User: I'm looking at a patch of the bacterial enzyme dTTP/UTP pyrophosphatase where helices carrying several acidic side chains sit beside strands and a loop offering greasy side chains and exposed backbone. A nanobody covers it, mainly with its three CDR loops. Residues are numbered straight along each chain.
Target sequence: MNLDKTIILASNSPRRKELLTNLGIPFEVRLKEVDESYSPELVKAEVAEYLAAHKATAYQEDLQPNEVLITADTIVCLDDKVLNKPYDHAEATRMLTHLSGRSHEVYTGVCLMSTEKSLVFHDVTTVHFRELSRDEIDYYINNYKPFDKAGSYGAQDWLGMVGIERIEGSYFNVMGLPVHRLYEELLSF
Starting nanobody: QVQLQESGGGLVQAGGSLRLSCAASGSGIRRYIIGWYRQAPGKEREQVAGIYLGVLTAYADSVKGRFTISRDNDTVYLQMNSLKPEDTAVYYCAALKPNLLEIGQEYDYWGQGTQVTVSS

Backbone model:
Amino acid sequence: MNLDKTIILASNSPRRKELLTNLGIPFEVRLKEVDESYSPELVKAEVAEYLAAHKATAYQEDLQPNEVLITADTIVCLDDKVLNKPYDHAEATRMLTHLSGRSHEVYTGVCLMSTEKSLVFHDVTTVHFRELSRDEIDYYINNYKPFDKAGSYGAQDWLGMVGIERIEGSYFNVMGLPVHRLYEELLSF
Amino acid sequence: QVQLQESGGGLVQAGGSLRLSCAASGSGIRRYIIGWYRQAPGKEREQVAGIYLGVLTAYADSVKGRFTISRDNDTVYLQMNSLKPEDTAVYYCAALKPNLLEIGQEYDYWGQGTQVTVSS
Repeated sequence: MNLDKTIILASNSPRRKELLTNLGIPFEVRLKEVDESYSPELVKAEVAEYLAAHKATAYQEDLQPNEVLITADTIVCLDDKVLNKPYDHAEATRMLTHLSGRSHEVYTGVCLMSTEKSLVFHDVTTVHFRELSRDEIDYYINNYKPFDKAGSYGAQDWLGMVGIERIEGSYFNVMGLPVHRLYEELLSF
Repeated sequence: QVQLQESGGGLVQAGGSLRLSCAASGSGIRRYIIGWYRQAPGKEREQVAGIYLGVLTAYADSVKGRFTISRDNDTVYLQMNSLKPEDTAVYYCAALKPNLLEIGQEYDYWGQGTQVTVSS
């Protein structure tokens, strides 16, 4: 892919870096601290889109005319409740127990920003877990330590391999970027 | 279904300030881009500011550093500082559903406008 622009990824996520690399997009990483609070009235896609947009505002004054910033935020929703990153083993166990045998939604919000314009979009993927045993949950948490992941799991690791029965939507959206939509939007941005 | 009502216009001396309000209502109004336009006598409407998701903002070059757009719940504000006679215009609140924020877009819904007059 040949974009006549300098792409800035505002994420330290190894998964997002891998996804952009695999698209064949040269990019630089630029990081800033950003407040991740949001209004409690926001739900589902609104949360993801707001967080991506809010993150982007921290970089706005530093952008150069040929730069395109990419921010993203991924959330896991069970029913109407956002599942954050677990603080400890006990919380991770509770989250995976609640996800077990059920379906949930993963939303990733993305903001593209240049000095002239800003674009916000999201994607949603439904993930269906089979029933997970307590031993499987304990094994996963002890060996994979998913404390840096919303909902206490990653679709690309062991739990995704053994626990996910079906995915409706983009697998890559669950990894952290809806790359099919991102690719299309970068070409026209 | 989208309704926009401006308020806060008036007469002010050069160098002064005014704060315009836009009460916005309608299903899904929080996902709309809300913009402020103005139209001086004998001139075409021009967009001066826009806000999206309460945090993304854009400004026309003529007002950067002097005007600030913000949102509190369903009300969008335009704080206008260091006003000049050239800012005299009818100011309109407008709403647009697409997901791109850029100055000069065409907007789908419009308020009735509020007069701002800046005297020497």
What holds the two together?

Expert: Structures and binding effects here are all computed; none has been measured. In the starting model, binder R30 and R31 form salt bridges with target E41 and E49. Binder Y52, L53, V55 and L56 cover a mostly hydrophobic area including target A53, C111 and V120. In CDR3, binder N99 and L101 hydrogen-bond through their backbones to target V120 and S118, while L100 and E102 lie against K117. This design is the first current lead.

User: Take the variant R31F with L101I. R31 pairs with target E49, and L101 has that backbone bond to S118. What happens?

Expert: The pair is predicted to be strongly damaging, so the lead stays. F31 rests against target A45, E46 and E49, but I101 has no steady contact. Binder L53, V55 and N99 also lose some of their packing, though Y52 gains a hydrogen bond to E49. I'd infer that the new aromatic contacts don't repay the wider losses; the two changes can't be judged separately.

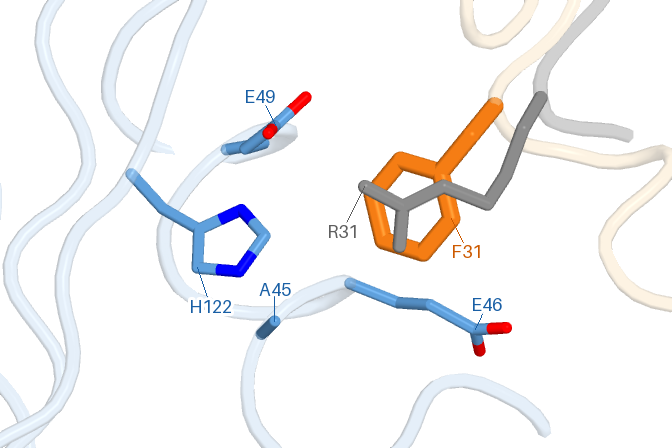
Close-up of R31F, with the old side chain gray, the new one orange, and target residues A45, E46, E49 and H122 blue. In every panel, a dashed line is a polar contact in that particular model; the text goes by what most predictions agree on, which may be fewer bonds.

User: On the same lead, what about R31K plus L56V? L56 sits against target A53, C111 and S118.

Expert: The calculation strongly disfavors it, and the lead is unchanged. K31 keeps the positive charge but only grazes target H122, losing the E49 salt bridge. V56 keeps A53 and loses C111 and S118. Valine is smaller than leucine, so it probably fills this greasy area less well, although the lysine may share the blame.

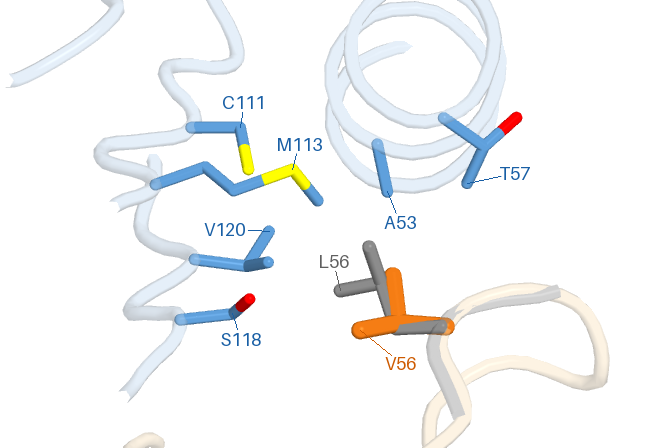
Close-up of L56V beside target residues A53, T57, C111, M113, S118 and V120.

User: Next, Y52F with L101N. Y52 lies against target V120, and L101 still has its bond to S118.

Expert: This variant, too, is predicted to be severely damaging, and it is not carried forward. Neither F52 nor N101 is placed reliably, so there are no dependable new contacts to read. The contacts don't tell us which change matters, or why.

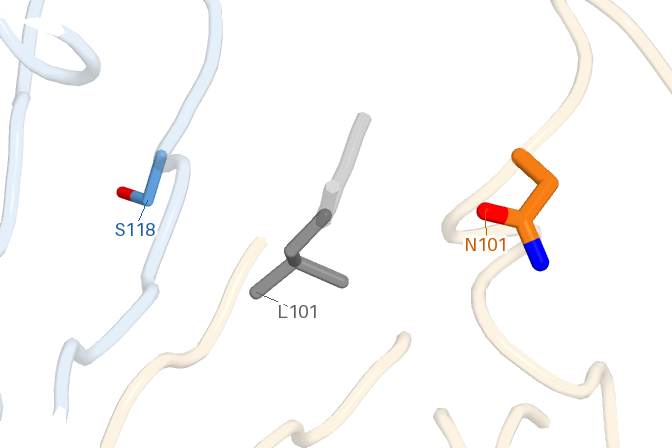
Close-up of L101N, laid onto the earlier design's pose, with target residue S118.

User: Then L53V and N99K. L53 touches target E49 and V120; N99 touches L119 and V120, with hydrogen bonds to V120's backbone from both its own backbone and its side chain.

Expert: A large loss is predicted, so both original residues stay. V53 keeps V120 but not E49. K99 merely brushes L119, and both hydrogen bonds to V120 vanish. Y52's side chain now bonds to V120's backbone, while E102 leaves K117. Lysine's long, charged chain is likely a poor match for the hydrophobic L119 and V120, but L53V is not cleared of blame.

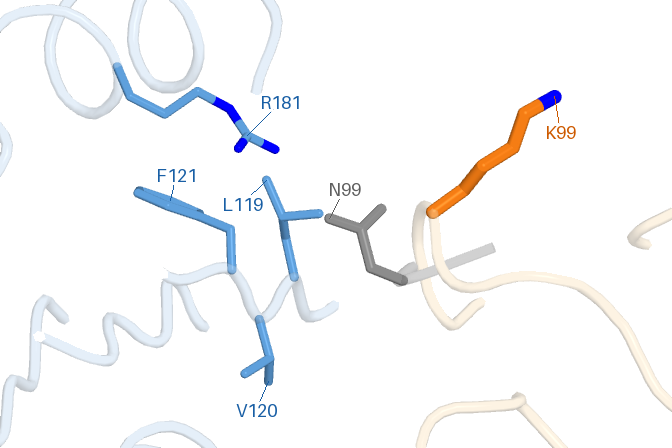
Close-up of N99K near target residues L119, V120, F121 and R181.

User: Suppose L56V comes with L101S instead, again replacing the leucine over A53, C111 and S118 and the one bonded to S118.

Expert: It fares no better: the variant is predicted to be highly damaging, and the lead holds. The model can't settle either new residue, so the fate of the old contacts is unclear. Valine's smaller size remains a plausible problem at position 56, but L101S could be responsible.

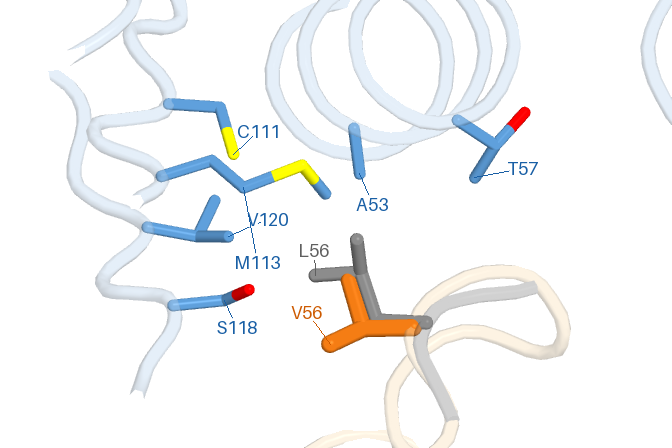
Close-up of L56V, laid onto the earlier design's pose, with target residues A53, T57, C111, M113, S118 and V120.

User: What if L100M joins L101Q? L100 rests on target K117 and L119.

Expert: Strongly disfavored by the calculation; the lead remains as it was. M100 and Q101 both lack a trustworthy position. Methionine is hydrophobic like leucine, so side-chain character alone gives no clear reason to blame position 100, and the contacts leave the cause open.

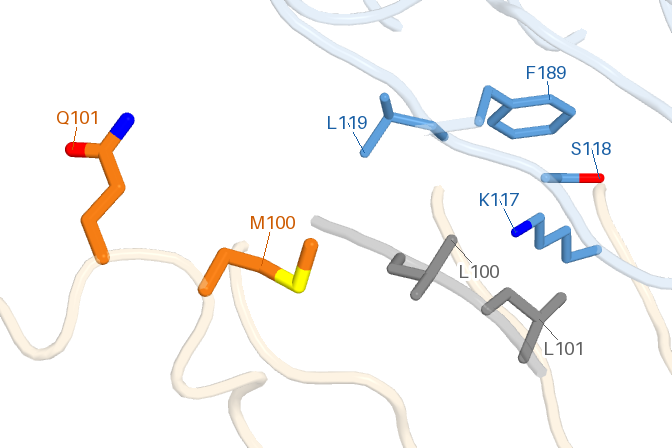
Close-up of L100M and L101Q, laid onto the earlier design's pose, with target residues K117, S118, L119 and F189.

User: Now Y52L and N99G, changing the tyrosine on V120 and the asparagine that touches L119 and bonds to V120.

Expert: This pair is predicted to be advantageous, by a plain margin. Both changes carry forward, so the current lead has L52 and G99. L52 still covers target V120. G99 keeps the backbone-to-backbone bond to V120 but gives up the side-chain bond and the packing. Leucine probably suits hydrophobic V120, and glycine shows that the backbone bond doesn't need asparagine's side chain. Still, the contact list gets shorter, so it doesn't fully explain the gain.

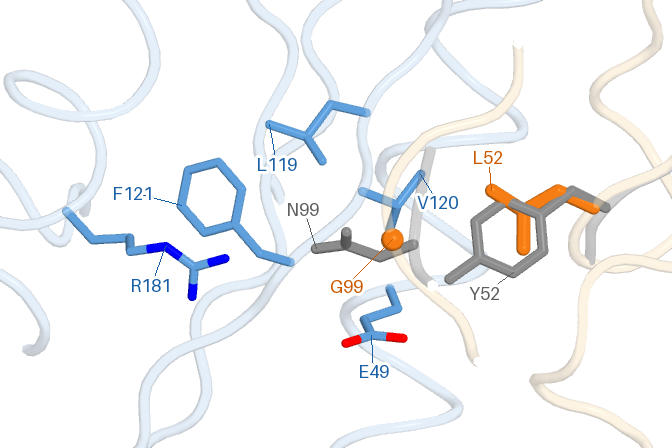
Close-up of Y52L and N99G with target residues E49, L119, V120, F121 and R181.

User: On that new lead, try L56Y with L101E. L56 now touches target A53 and C111, and L101 keeps its bond to S118.

Expert: The prediction is heavily damaging, and neither change is kept. Y56 and E101 can't be placed with confidence. Tyrosine is bulkier than leucine and carries a polar hydroxyl, so it may fit the area around A53 and C111 poorly, but the acidic residue at 101 is an equally live suspect.

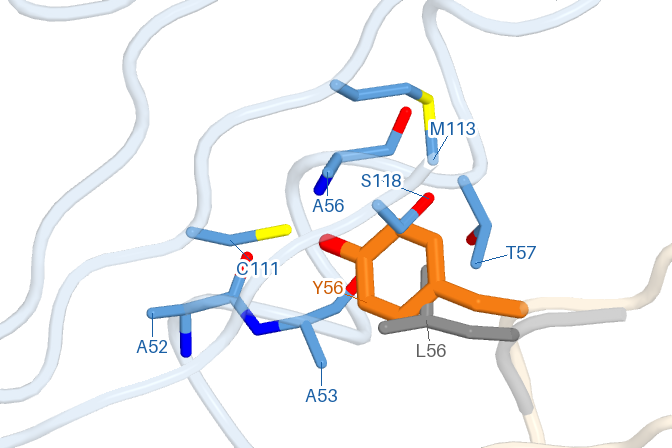
Close-up of L56Y, laid onto the earlier design's pose, with target residues A52, A53, A56, T57, C111, M113 and S118.

User: And G28N plus E102R? G28 has no steady contact, while E102 lies along target K117.

Expert: The calculation favors this one plainly, and N28 and R102 join the lead. N28 still touches nothing steadily, and R102 stays against K117. That is surprising, since glutamate is the one with the opposite charge to lysine. The neighboring target residue E116 might favor arginine, but no contact with it is listed, so that is only a guess, and G28N may contribute.

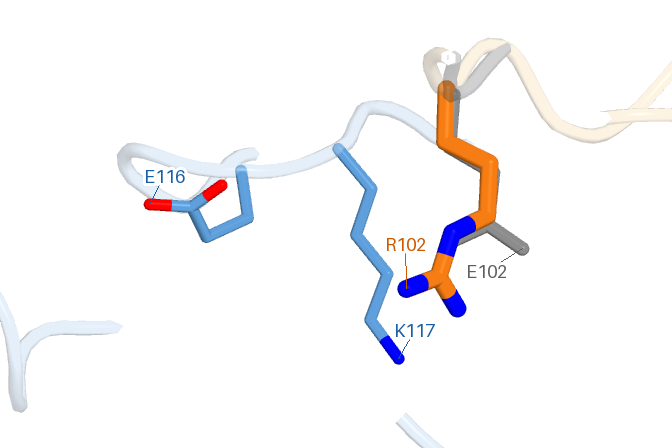
Close-up of E102R with target residues E116 and K117.

User: What does R102E do when it comes with I34M? R102 is on K117, and I34 makes no steady target contact.

Expert: It is predicted to be damaging, clearly though not drastically, so R102 and I34 stay. E102 settles against K117 again and M34 touches nothing, while L56 loses C111. The result agrees with the earlier preference for arginine at 102, but I34M could account for some or all of the drop.

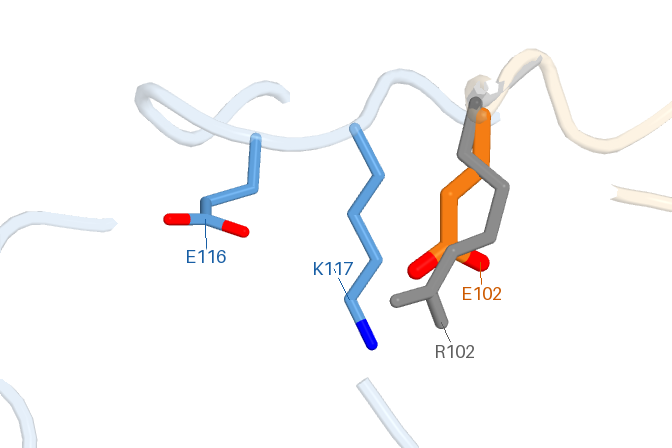
Close-up of R102E with target residues E116 and K117.

User: Consider R30P with L101T. In the current lead, R30 has a salt bridge with target E46 and a hydrogen bond to E41's backbone.

Expert: A very damaging result is predicted, and the lead keeps R30 and L101. No reliable placement emerges for P30 or T101. Proline has no charge to pair with E46, which probably hurts, but the L101T change prevents a clean verdict.

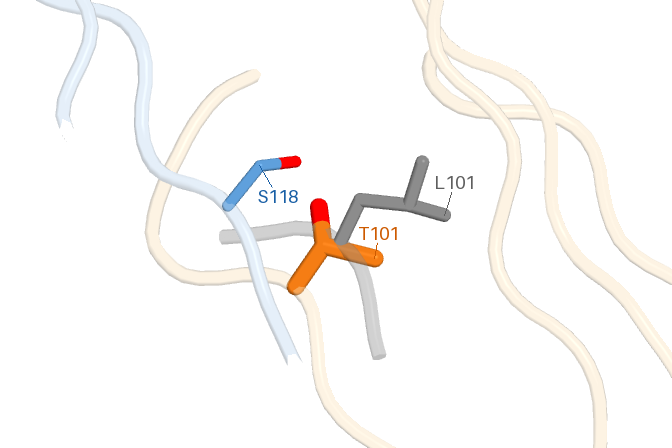
Close-up of L101T with target residue S118.

User: How about R31K with I34M? R31 now lies against target E46 rather than pairing with E49.

Expert: Predicted to be damaging, to a moderate degree; the lead doesn't move. K31 makes only slight contact with E46, and M34 has no steady contact. Elsewhere, G99 loses its backbone bond to V120 and L100 loses L119. Those CDR3 losses may explain the drop, though the contacts don't show which change causes them.

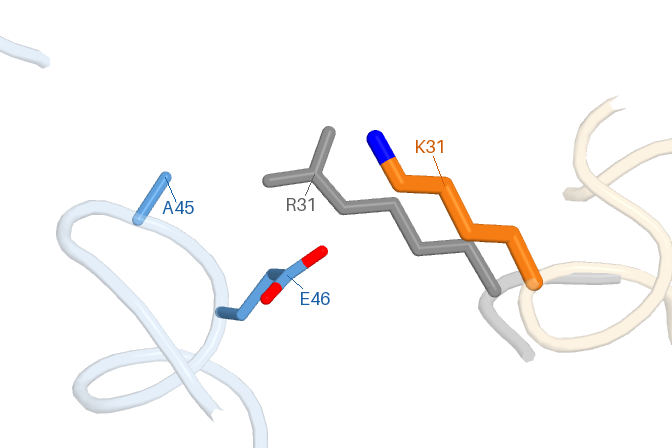
Close-up of R31K with target residues A45 and E46.

User: And R31H with L52V, given that L52 covers target V120?

Expert: The calculation disfavors it strongly, so R31 and L52 remain. H31 still rests on E46 and adds a hydrogen bond to it, but V52 loses V120. L100 exchanges L119 for F189, V55 leaves T57, and G99's backbone bond goes. The smaller valine probably reaches V120 less well; the extra bond at 31 doesn't rescue the pair.

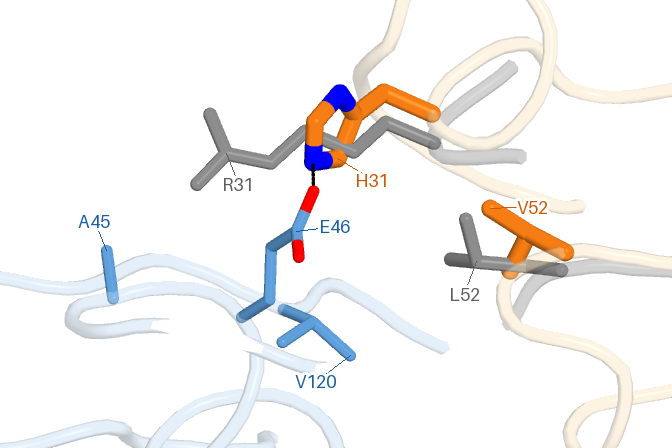
Close-up of R31H and L52V with target residues A45, E46 and V120.

User: Try R31G and P98S. R31 touches E46; P98 has no steady target contact.

Expert: This variant is predicted to be advantageous, again plainly, and G31 and S98 enter the lead. Neither makes a steady contact with the target. The contacts therefore don't explain the gain, but they do show that this lead can give up arginine at 31.

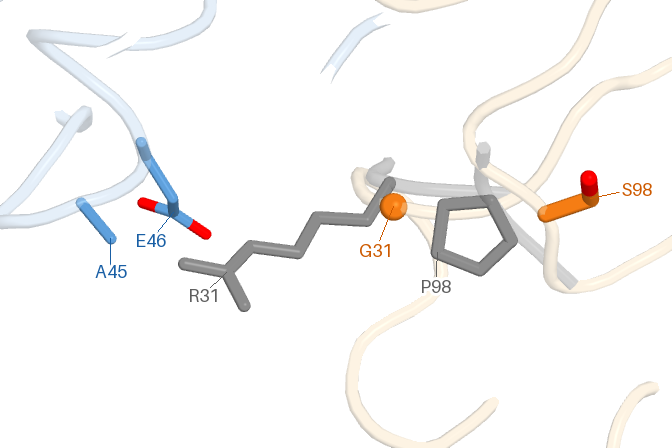
Close-up of R31G and P98S with target residues A45 and E46.

User: Does V55H with L56Y work there? V55 touches target Y50, A53 and T57, and L56 covers A53, C111 and S118.

Expert: No, it is predicted to be profoundly damaging, and both original residues stay. H55 and Y56 have no dependable position. Swapping two aliphatic side chains for larger, more polar ones probably spoils the match to this surface, but the share owed to each is unknown.

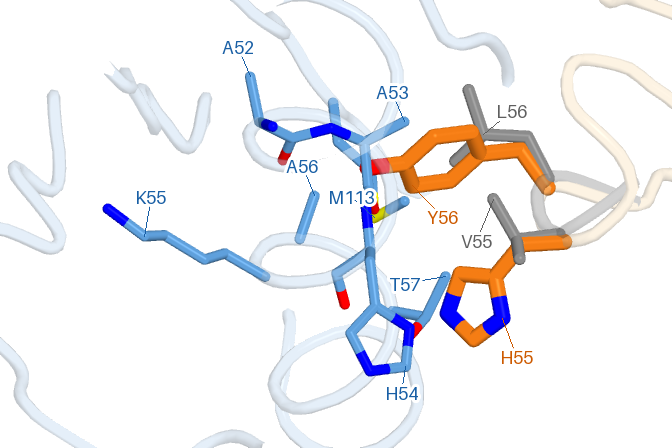
Close-up of V55H and L56Y, laid onto the earlier design's pose, with target residues A52, A53, H54, K55, A56, T57 and M113.

User: What about L53P with G99A? L53 touches target E49 and V120, and G99 has the backbone bond to V120.

Expert: The calculation strongly disfavors this pair as well, leaving the lead intact. P53 has no steady contact, A99 keeps the backbone bond, and L56 loses C111. Losing leucine's hydrophobic contact at 53 is a likely contributor, though G99A may matter too.

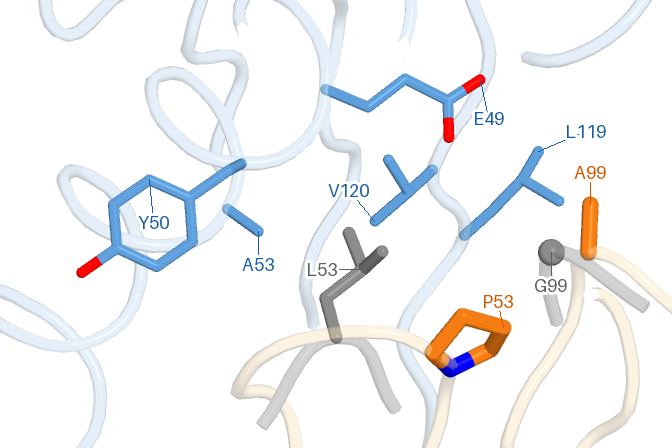
Close-up of L53P and G99A with target residues E49, Y50, A53, L119 and V120.

User: So which design stands best overall?

Expert: The one carrying G28N, R31G, Y52L, P98S, N99G and E102R, which is predicted to be far more advantageous than the start.
Final nanobody: QVQLQESGGGLVQAGGSLRLSCAASGSNIRGYIIGWYRQAPGKEREQVAGILLGVLTAYADSVKGRFTISRDNDTVYLQMNSLKPEDTAVYYCAALKSGLLRIGQEYDYWGQGTQVTVSS

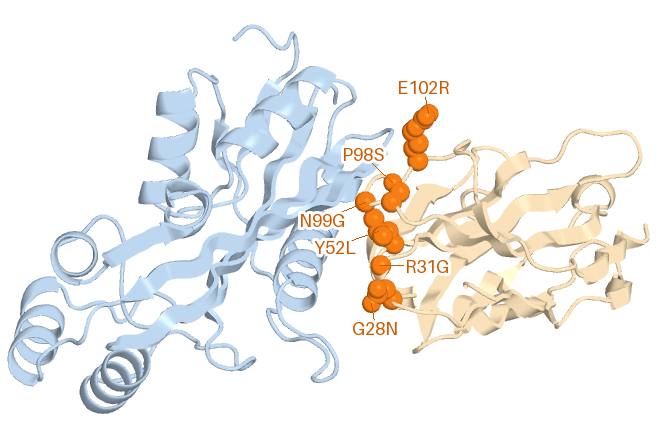
The whole final complex, with the target pale blue, the binder pale orange and the side chains that differ from the start shown as orange spheres.

User: What does this target want from a binder?

Expert: The predictions favor a compact aliphatic surface in CDR2. Keep leucine at 56 over target A53, C111 and S118: valine and tyrosine each fail twice, always with a partner change. Keep L53 against E49 and V120, and V55 against Y50, A53 and T57. At 52, leucine appears in a favored pair, while phenylalanine and valine appear in damaging ones. L52 has no listed contact in the final model, so its role is less certain.

In CDR3, favor backbone bonds from G99 to target V120 and from L101 to S118, with L100 against K117 and L119. Avoid lysine at 99, and be wary even of alanine. Every replacement tried at 101 sits in a strongly damaging pair, but none was tested alone. Arginine at 102 is preferred over glutamate in both comparisons, again with partner changes.

In CDR1, retain R30 for its salt bridge with E46. Position 31 is less demanding: glycine is accepted in a favored pair, so touching the acidic helix there isn't essential. Leave I34 alone, since both variants with methionine there are disfavored, even though it never touches the target.